# Nanobody design against a Pseudomonas DUF1311 domain-containing protein

Target, a DUF1311 domain-containing protein from Pseudomonas: MMALSGFTNERIPIVYRKASLILCLSCLPFLSQAADYDIKKYCAKVSESVGGSAQIELGCRDLEADAKAEIPAKNASPKILKYCDQVAKSVGGSYQILGGCIDQELEAQAQLDK

Starting nanobody, numbered sequentially along the chain: QVQLVESGGGLVQAGGSLRLSCAASGFTSSNNIFAWYRQAPGKEREWVAAIRTSRGRTRYADSVKGRFTISRDNAKNTVYLQMNSLKPEDTAVYYCNVTEFLADGSVSEYWGQGTQVTVSA

A model of the two together, with the target as the first chain:
Amino acid sequence: MMALSGFTNERIPIVYRKASLILCLSCLPFLSQAADYDIKKYCAKVSESVGGSAQIELGCRDLEADAKAEIPAKNASPKILKYCDQVAKSVGGSYQILGGCIDQELEAQAQLDK
Amino acid sequence: QVQLVESGGGLVQAGGSLRLSCAASGFTSSNNIFAWYRQAPGKEREWVAAIRTSRGRTRYADSVKGRFTISRDNAKNTVYLQMNSLKPEDTAVYYCNVTEFLADGSVSEYWGQGTQVTVSA
């Protein structure tokens, strides 16, 4: 799952300095707007789709929490994050969908860079 | 297209052990919840244990905690239920269940045919 080794060419450093902080402050609200999906709401919908199941709802929450924790390590560019946020929101906001979308976009970008 | 094949049921005396297996194939997603359920005669099906594909987290019904262990072998794509210190109350048909989390944000649920476990006094 962690095929992020090909992500190194997307790690062009953005120099972040105190003097440049003012220039980055206008961007910080948008960059800090990482996905904020409602795990409880999404997993309640999942449970309802199978007729109501507490064990599925709890398992869904565990899978969503783990997927959320894995997002930062993928090192996705802001462009990929913005696109995949839209994809994840189209299904009601899911970190599993966000993470899968990011993985697919990173793989595709690596192929395009050849 | 998901297929679940249970095995390992049988007749055992109280205090004995059995290990159930659920061989699974045909998933399109790596995010799944494997669970065991059981249904005794005249009772509703009840959840027994679950294991998630991520981090291998496990959960158990209170009636089986400390006696049953759910585990998986990713190489064989097989989930196990080790049942120790069996009691007559554990007599039931045991079902393997999988919830597959799909790319469109929905889920699909699959059931095995069941395997009989009978615990005699």

All structures and outcomes here are computed predictions, not measurements.

## Step 1: S106T/V107A

Relative to the starting nanobody, S106T/V107A makes a better predicted binder. In CDR3, T106 rests against target S49, where serine has no steady partner. A107 gives up valine's contact with target V46 and forms a backbone hydrogen bond to target S49. The smaller side chain may let the loop settle closer, though neither replacement is tested alone. Both carry forward as the baseline.

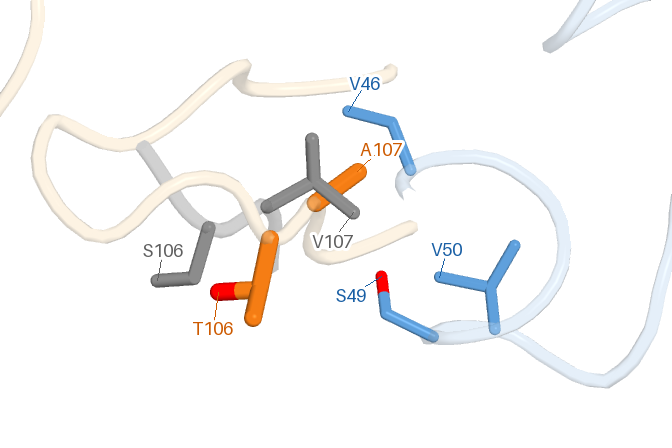
V107A and S106T near target V46, S49 and V50, with old side chains gray, new ones orange and target residues blue. Here and below, any dashes link polar atoms that lie close in one sampled model; the text follows the consensus of the predictions, so the two can differ.

## Step 2: R59W/A103K

The expectation is that R59W/A103K greatly weakens binding. In the baseline, CDR2 residue R59 lies against target L58 and forms a salt bridge with target D62, while CDR3 residue A103 grazes target V91 and I97. The variant cannot be placed reliably on the target. Tryptophan's inability to keep the salt bridge is a plausible cause. The baseline stays.

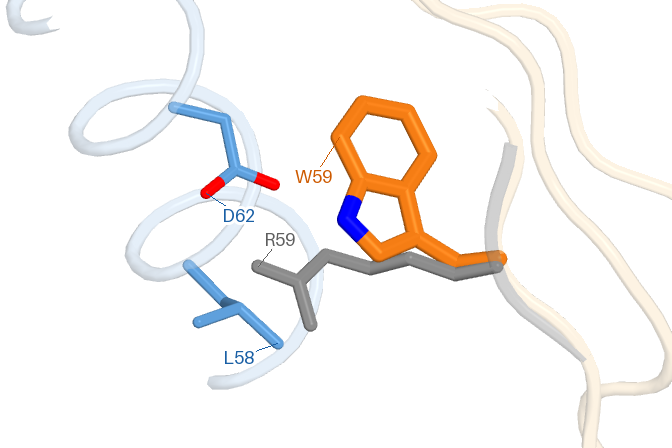
R59W laid onto the earlier design's pose, beside target L58 and D62.

## Step 3: R59Y/S108W

The R59Y/S108W variant's predicted affinity sinks far below the baseline. Tyrosine removes the positive charge facing target D62, and tryptophan adds bulk where CDR3 residue S108 only brushes target V50. No dependable complex emerges, and the pair is dropped. The loss of R59, shared with step 2, suggests that an aromatic ring cannot stand in for this arginine.

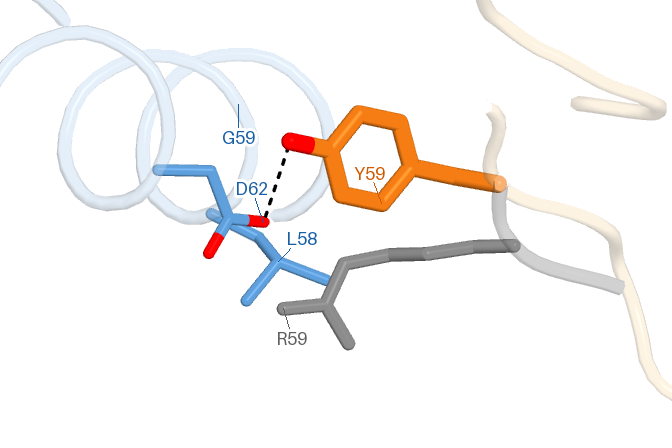
R59Y beside target L58, G59 and D62.

## Step 4: N32L/T53S/A103D

Compared with the baseline, N32L/T53S/A103D makes the nanobody a better predicted binder. CDR1 position 32 still grazes target L63, CDR2 residue S53 now does too, and position 103 stays at the edge of target V91 and I97. Binder S54 gains packing against target D66, perhaps through a small loop adjustment, but these contacts explain little. All three replacements join the baseline.

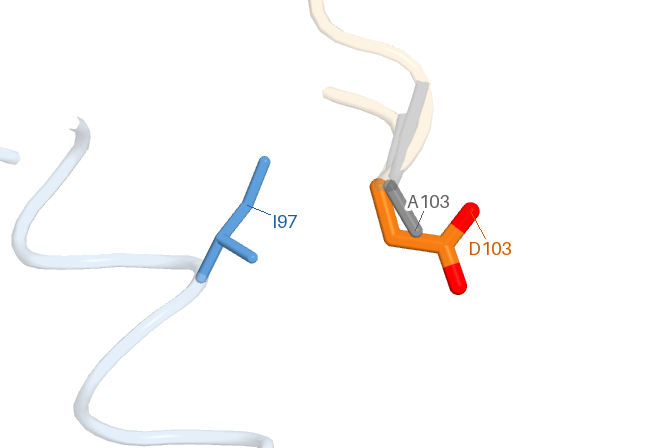
A103D beside target I97.

## Step 5: R55N/D104T

R55N/D104T is expected to weaken binding sharply. CDR2 residue R55 lies against target D66 and pairs with target E70, whereas N55 hardly reaches D66. Binder S54 also loses its hydrogen bond and packing there, although binder R57 gains a salt bridge. CDR3 position 104 remains marginal to target V91. A looser hold around D66 may explain the drop, and neither replacement is kept.

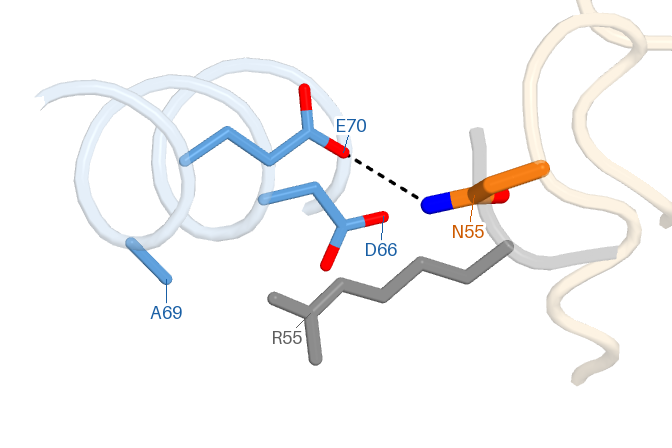
R55N near target D66, A69 and E70.

## Step 6: L32E/R52S/E109N

The modelled affinity of L32E/R52S/E109N falls below the baseline. CDR2 residue R52 contacts target L63 and forms salt bridges with target D62 and D66; serine keeps only faint contact, while binder R57 moves in on both aspartates. In CDR3, N109 loses glutamate's packing against target I56. E32 also adds negative charge near an acidic helix, so any of the three could contribute. The baseline is unchanged.

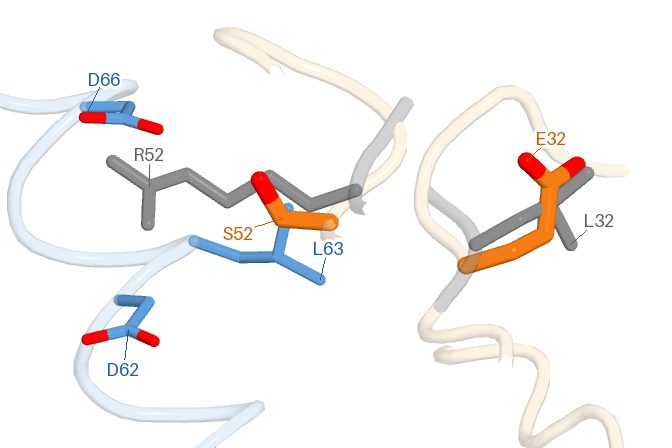
R52S and L32E near target D62, L63 and D66.

## Step 7: N31S/R52T/R55S

Relative to the baseline, N31S/R52T/R55S gives a roughly equivalent predicted binder. CDR1 residue S31 hydrogen-bonds to target Q96 in place of asparagine's packing. The salt bridges of both arginines disappear, but T52 retains contact with target L63, S55 hydrogen-bonds to target D66, and binder R57 pairs with that aspartate. These gains appear to offset the losses. The variant is not adopted.

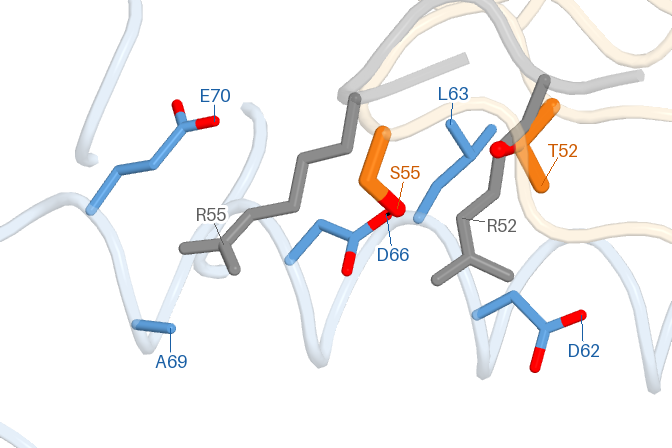
R52T and R55S near target D62, L63, D66, A69 and E70.

## Step 8: R52T/R55N/G56S

The R52T/R55N/G56S variant's computed affinity rises above the baseline. T52 gives up arginine's salt bridges but stays against target L63. N55 loses the bridge to target E70 and hydrogen-bonds to target D66, while S56 has no steady partner. Binder R57 now lies along target D62 and D66, and binder I33 shifts from target L63 to I56.

R55N is also part of the large loss in step 5, so its effect seems to depend on its neighbours: shortening residue 52 may let N55 and R57 settle around the aspartates. All three replacements enter the baseline.

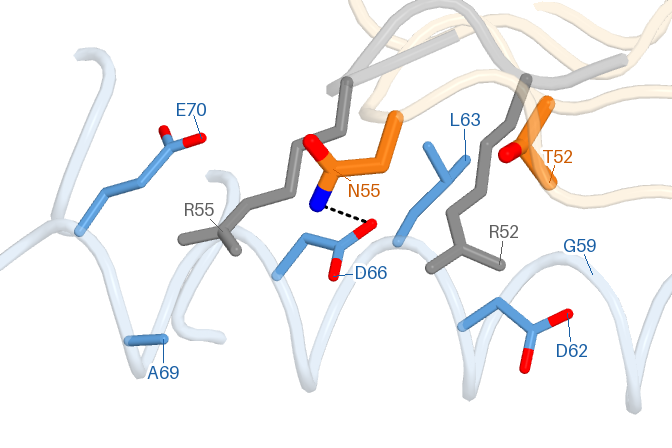
R52T and R55N near target G59, D62, L63, D66, A69 and E70.

## Step 9: N55S/D103F

The prediction is that N55S/D103F weakens binding. F103 turns a marginal position into real packing against target I97 and G100, but S55 loses asparagine's hydrogen bond and contact with target D66. The added hydrophobic contact apparently fails to make up for that loss, and the baseline stands.

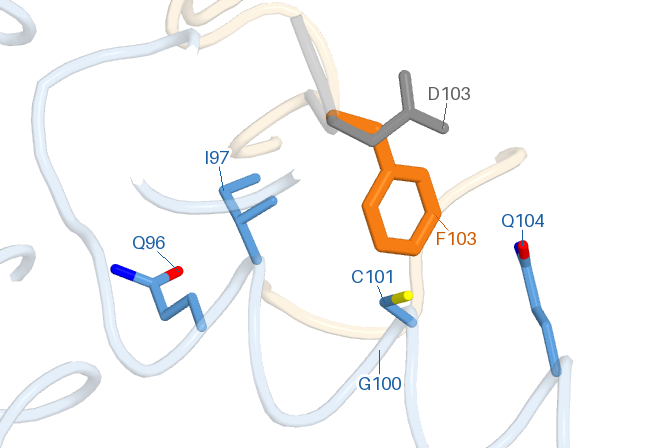
D103F near target Q96, I97, G100, C101 and Q104.

## Step 10: T52Y/R57Y/G105A

Against the baseline, T52Y/R57Y/G105A makes a far poorer predicted binder. Tyrosines replace the compact T52 on target L63 and the charged R57 on target D66. Alanine adds a methyl group where CDR3 residue G105 skims target Y42, V46, V91 and I97. Crowding and a lost salt bridge are plausible, but the variant's placement is too uncertain to tell. It is set aside.

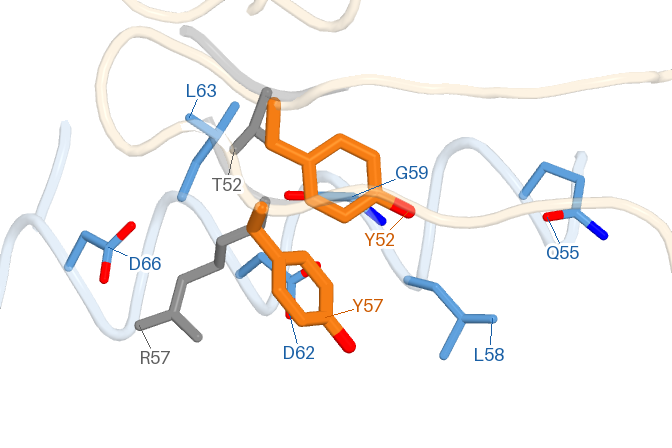
T52Y and R57Y laid onto the earlier design's pose, near target Q55, L58, G59, D62, L63 and D66.

## Step 11: F101W/T106L/S108F

F101W/T106L/S108F is expected to weaken binding severely. Baseline F101 nestles among target V46, I56, C60 and L63, while T106 and S108 touch the target only lightly. All three CDR3 side chains grow, and no reliable binding geometry results. Tryptophan may overfill the hydrophobic site, though its effect is not isolated. None is kept.

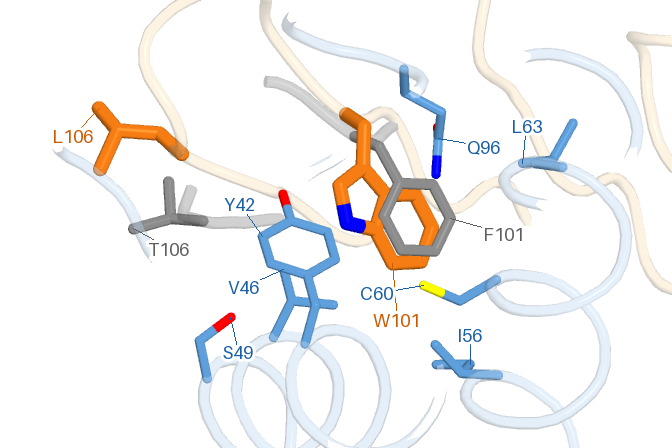
F101W and T106L laid onto the earlier design's pose, near target Y42, V46, S49, I56, C60, L63 and Q96.

## Step 12: L32Y/T52S/N55S

Predicted affinity for L32Y/T52S/N55S drops below the baseline. Y32, like leucine, merely grazes target L63, and S52 loses threonine's firmer contact with it. S55 again lets go of target D66, although binder S56 gains a hydrogen bond there. The two shortened side chains seem to fit this helix less closely. The baseline remains.

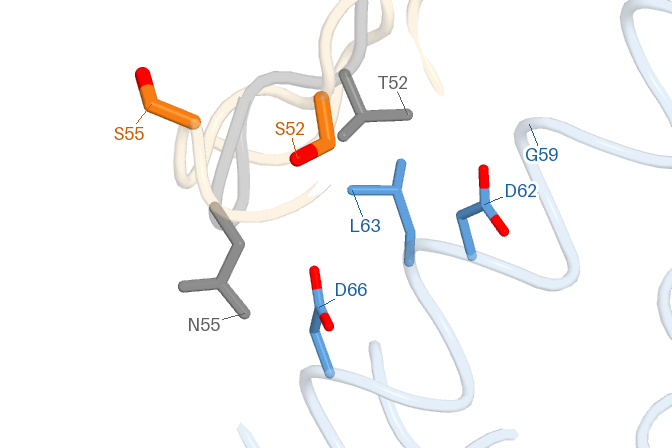
T52S and N55S near target G59, D62, L63 and D66.

## Step 13: I33D/F101L/A107K

Relative to the baseline, I33D/F101L/A107K yields a much poorer predicted binder. Aspartate puts a charge where CDR1 residue I33 covers target I56 and G59, and lysine puts another where A107 meets target V50. Leucine removes the F101 ring from its hydrophobic site. With no trustworthy model of the complex, the cost of burying charges and losing packing is only an inference. The variant is dropped.

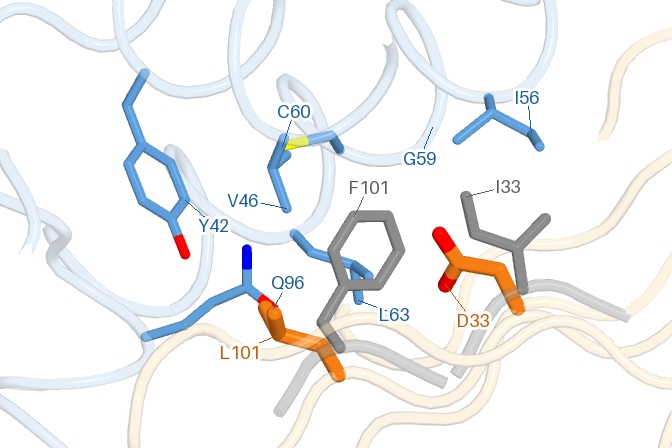
F101L and I33D laid onto the earlier design's pose, near target Y42, V46, I56, G59, C60, L63 and Q96.

## Step 14: R57P/D103R/E109I

The expectation is that R57P/D103R/E109I reduces binding. P57 still meets target D62 but loses the salt bridge to target D66, and binder N55 loses its hold there too. R103 stays peripheral. I109 adds target I56 to its contact with V50, while binder A107 loses its hydrogen bond to target S49. The polar losses appear to outweigh the extra packing, and the baseline stays.

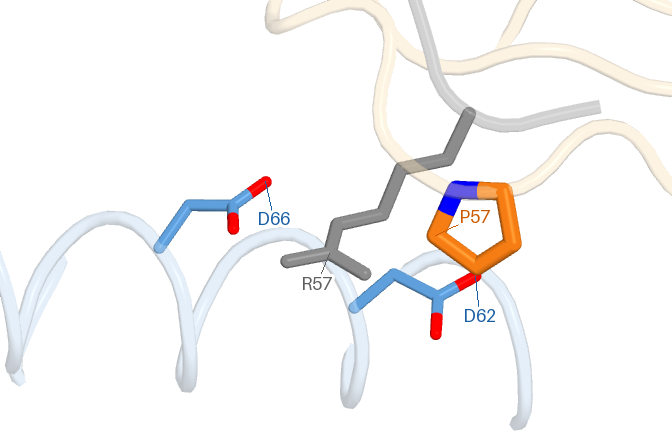
R57P beside target D62 and D66.

## Step 15: S53D/A107Y

The S53D/A107Y variant's modelled affinity falls far below the baseline. Y107 spreads over target V46, V50 and I56 but lacks alanine's backbone hydrogen bond to target S49. Binder I33, S54 and R59 lose packing against target I56, D66 and L58, respectively. The ring may wedge the nanobody out of position, while D53, still grazing target L63, may be repelled by nearby acids. Neither carries forward.

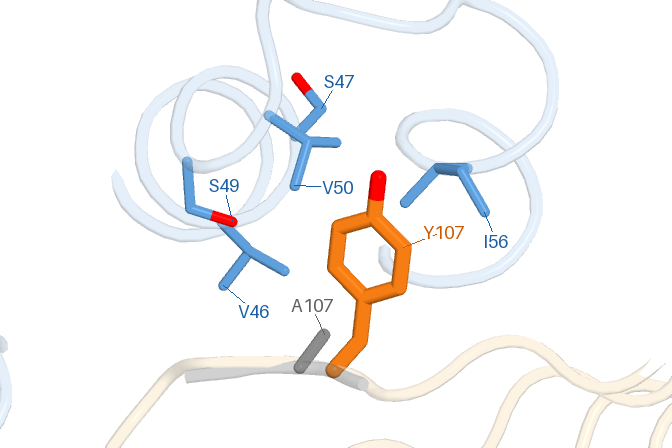
A107Y near target V46, S47, S49, V50 and I56.

## Step 16: N31D/S54N/T106E

Compared with the baseline, N31D/S54N/T106E makes a poorer predicted binder. N54 trades serine's hydrogen bond and packing at target D66 for contact with target L63. D31 stays against target Q96, and E106 remains marginal to target V46 and S49. The lost bond is the most visible explanation, though added negative charge could matter too. The baseline holds.

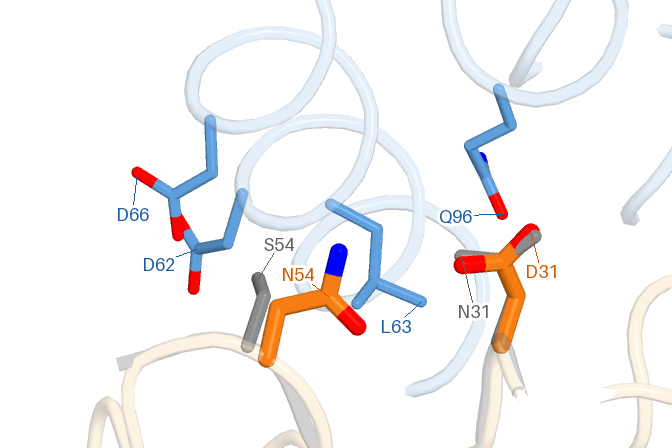
S54N and N31D near target D62, L63, D66 and Q96.

## Step 17: R57N/D104L

R57N/D104L is predicted to weaken binding. N57 keeps contact with target D62 but offers target D66 a neutral hydrogen bond instead of a salt bridge. L104, like aspartate, only brushes target V91. As in step 14, binder N55 and A107 lose their hydrogen bonds, suggesting that R57 supports contacts beyond its own. The pair is discarded.

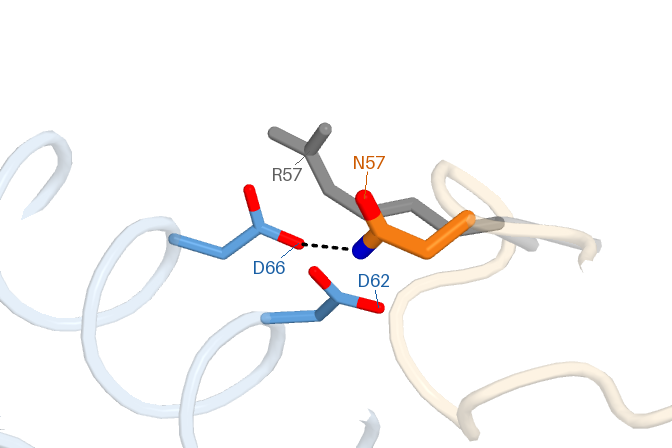
R57N beside target D62 and D66.

## Step 18: I33T/R59Y

The computed affinity of I33T/R59Y sinks far below the baseline. Threonine offers less hydrophobic surface to target I56 and G59, and tyrosine cannot form arginine's salt bridge with target D62. Like the other variants lacking R59, this one finds no convincing position on the target, although I33T may share responsibility. The baseline is retained.

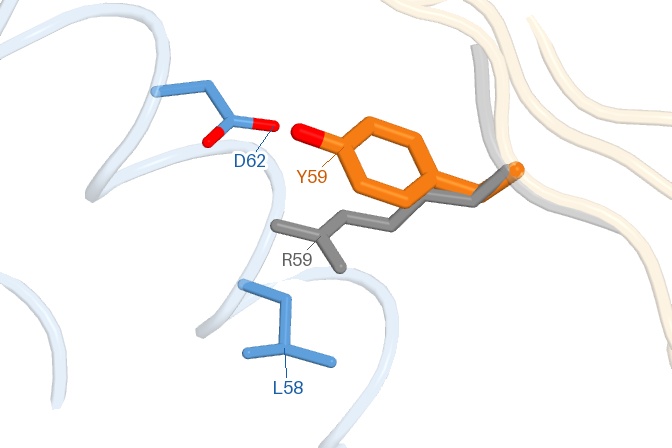
R59Y laid onto the earlier design's pose, beside target L58 and D62.

## Step 19: T52S/R57S

Relative to the baseline, T52S/R57S makes a far poorer predicted binder. S52 lacks the methyl group of the threonine lying against target L63, and S57 lacks the reach and charge that arginine brings to target D62 and D66. The complex cannot be modelled with confidence, so a weakened CDR2 grip is an inference. Neither replacement is adopted.

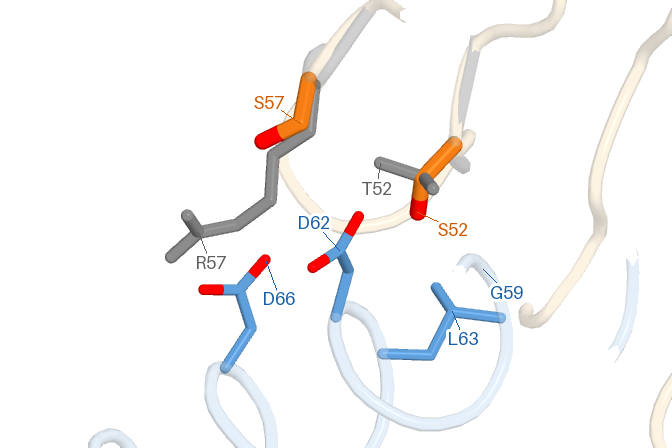
R57S and T52S laid onto the earlier design's pose, near target G59, D62, L63 and D66.

## Final design: N32L/R52T/T53S/R55N/G56S/A103D/S106T/V107A

The best design combines steps 1, 4 and 8. It is predicted to bind far better than the starting nanobody, and its interface is modelled with confidence.

Final sequence: QVQLVESGGGLVQAGGSLRLSCAASGFTSSNLIFAWYRQAPGKEREWVAAITSSNSRTRYADSVKGRFTISRDNAKNTVYLQMNSLKPEDTAVYYCNVTEFLDDGTASEYWGQGTQVTVSA

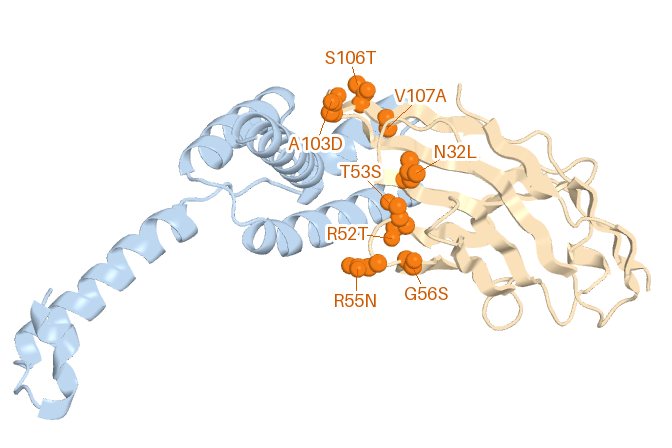
The whole final complex, with the target pale blue, the binder pale orange and side chains that differ from the start as orange spheres.

## What this target wants from a binder

The predictions favor hydrophobic cover for the target's V46, V50, I56, G59, C60 and L63. Binder F101 sits at its center, supported by I33 and T99. A small residue at binder position 107, here alanine, meets target V50 while its backbone bonds to target S49. Binder N31, framework W47 and E109 add contacts with target Q96, Q55 and V50, respectively.

At the target's acidic D62 and D66, the predictions favor well-placed arginines and short hydrogen-bond donors in CDR2. Binder R59 pairs with D62, R57 pairs with D66, and S54 and N55 hydrogen-bond to D66, while compact T52 rests on target L63. Placement seems to matter more than total charge, since the best design does without the arginines at 52 and 55.

The predictions disfavor replacing binder R57 or R59, shrinking position 52 to serine, making position 33 polar, exchanging F101, or putting a large side chain at 107. Extra packing does not appear to repay lost bonds to target D66 or S49. Every variant carries several replacements, so these preferences are inferred from combinations and are firmest where a pattern recurs.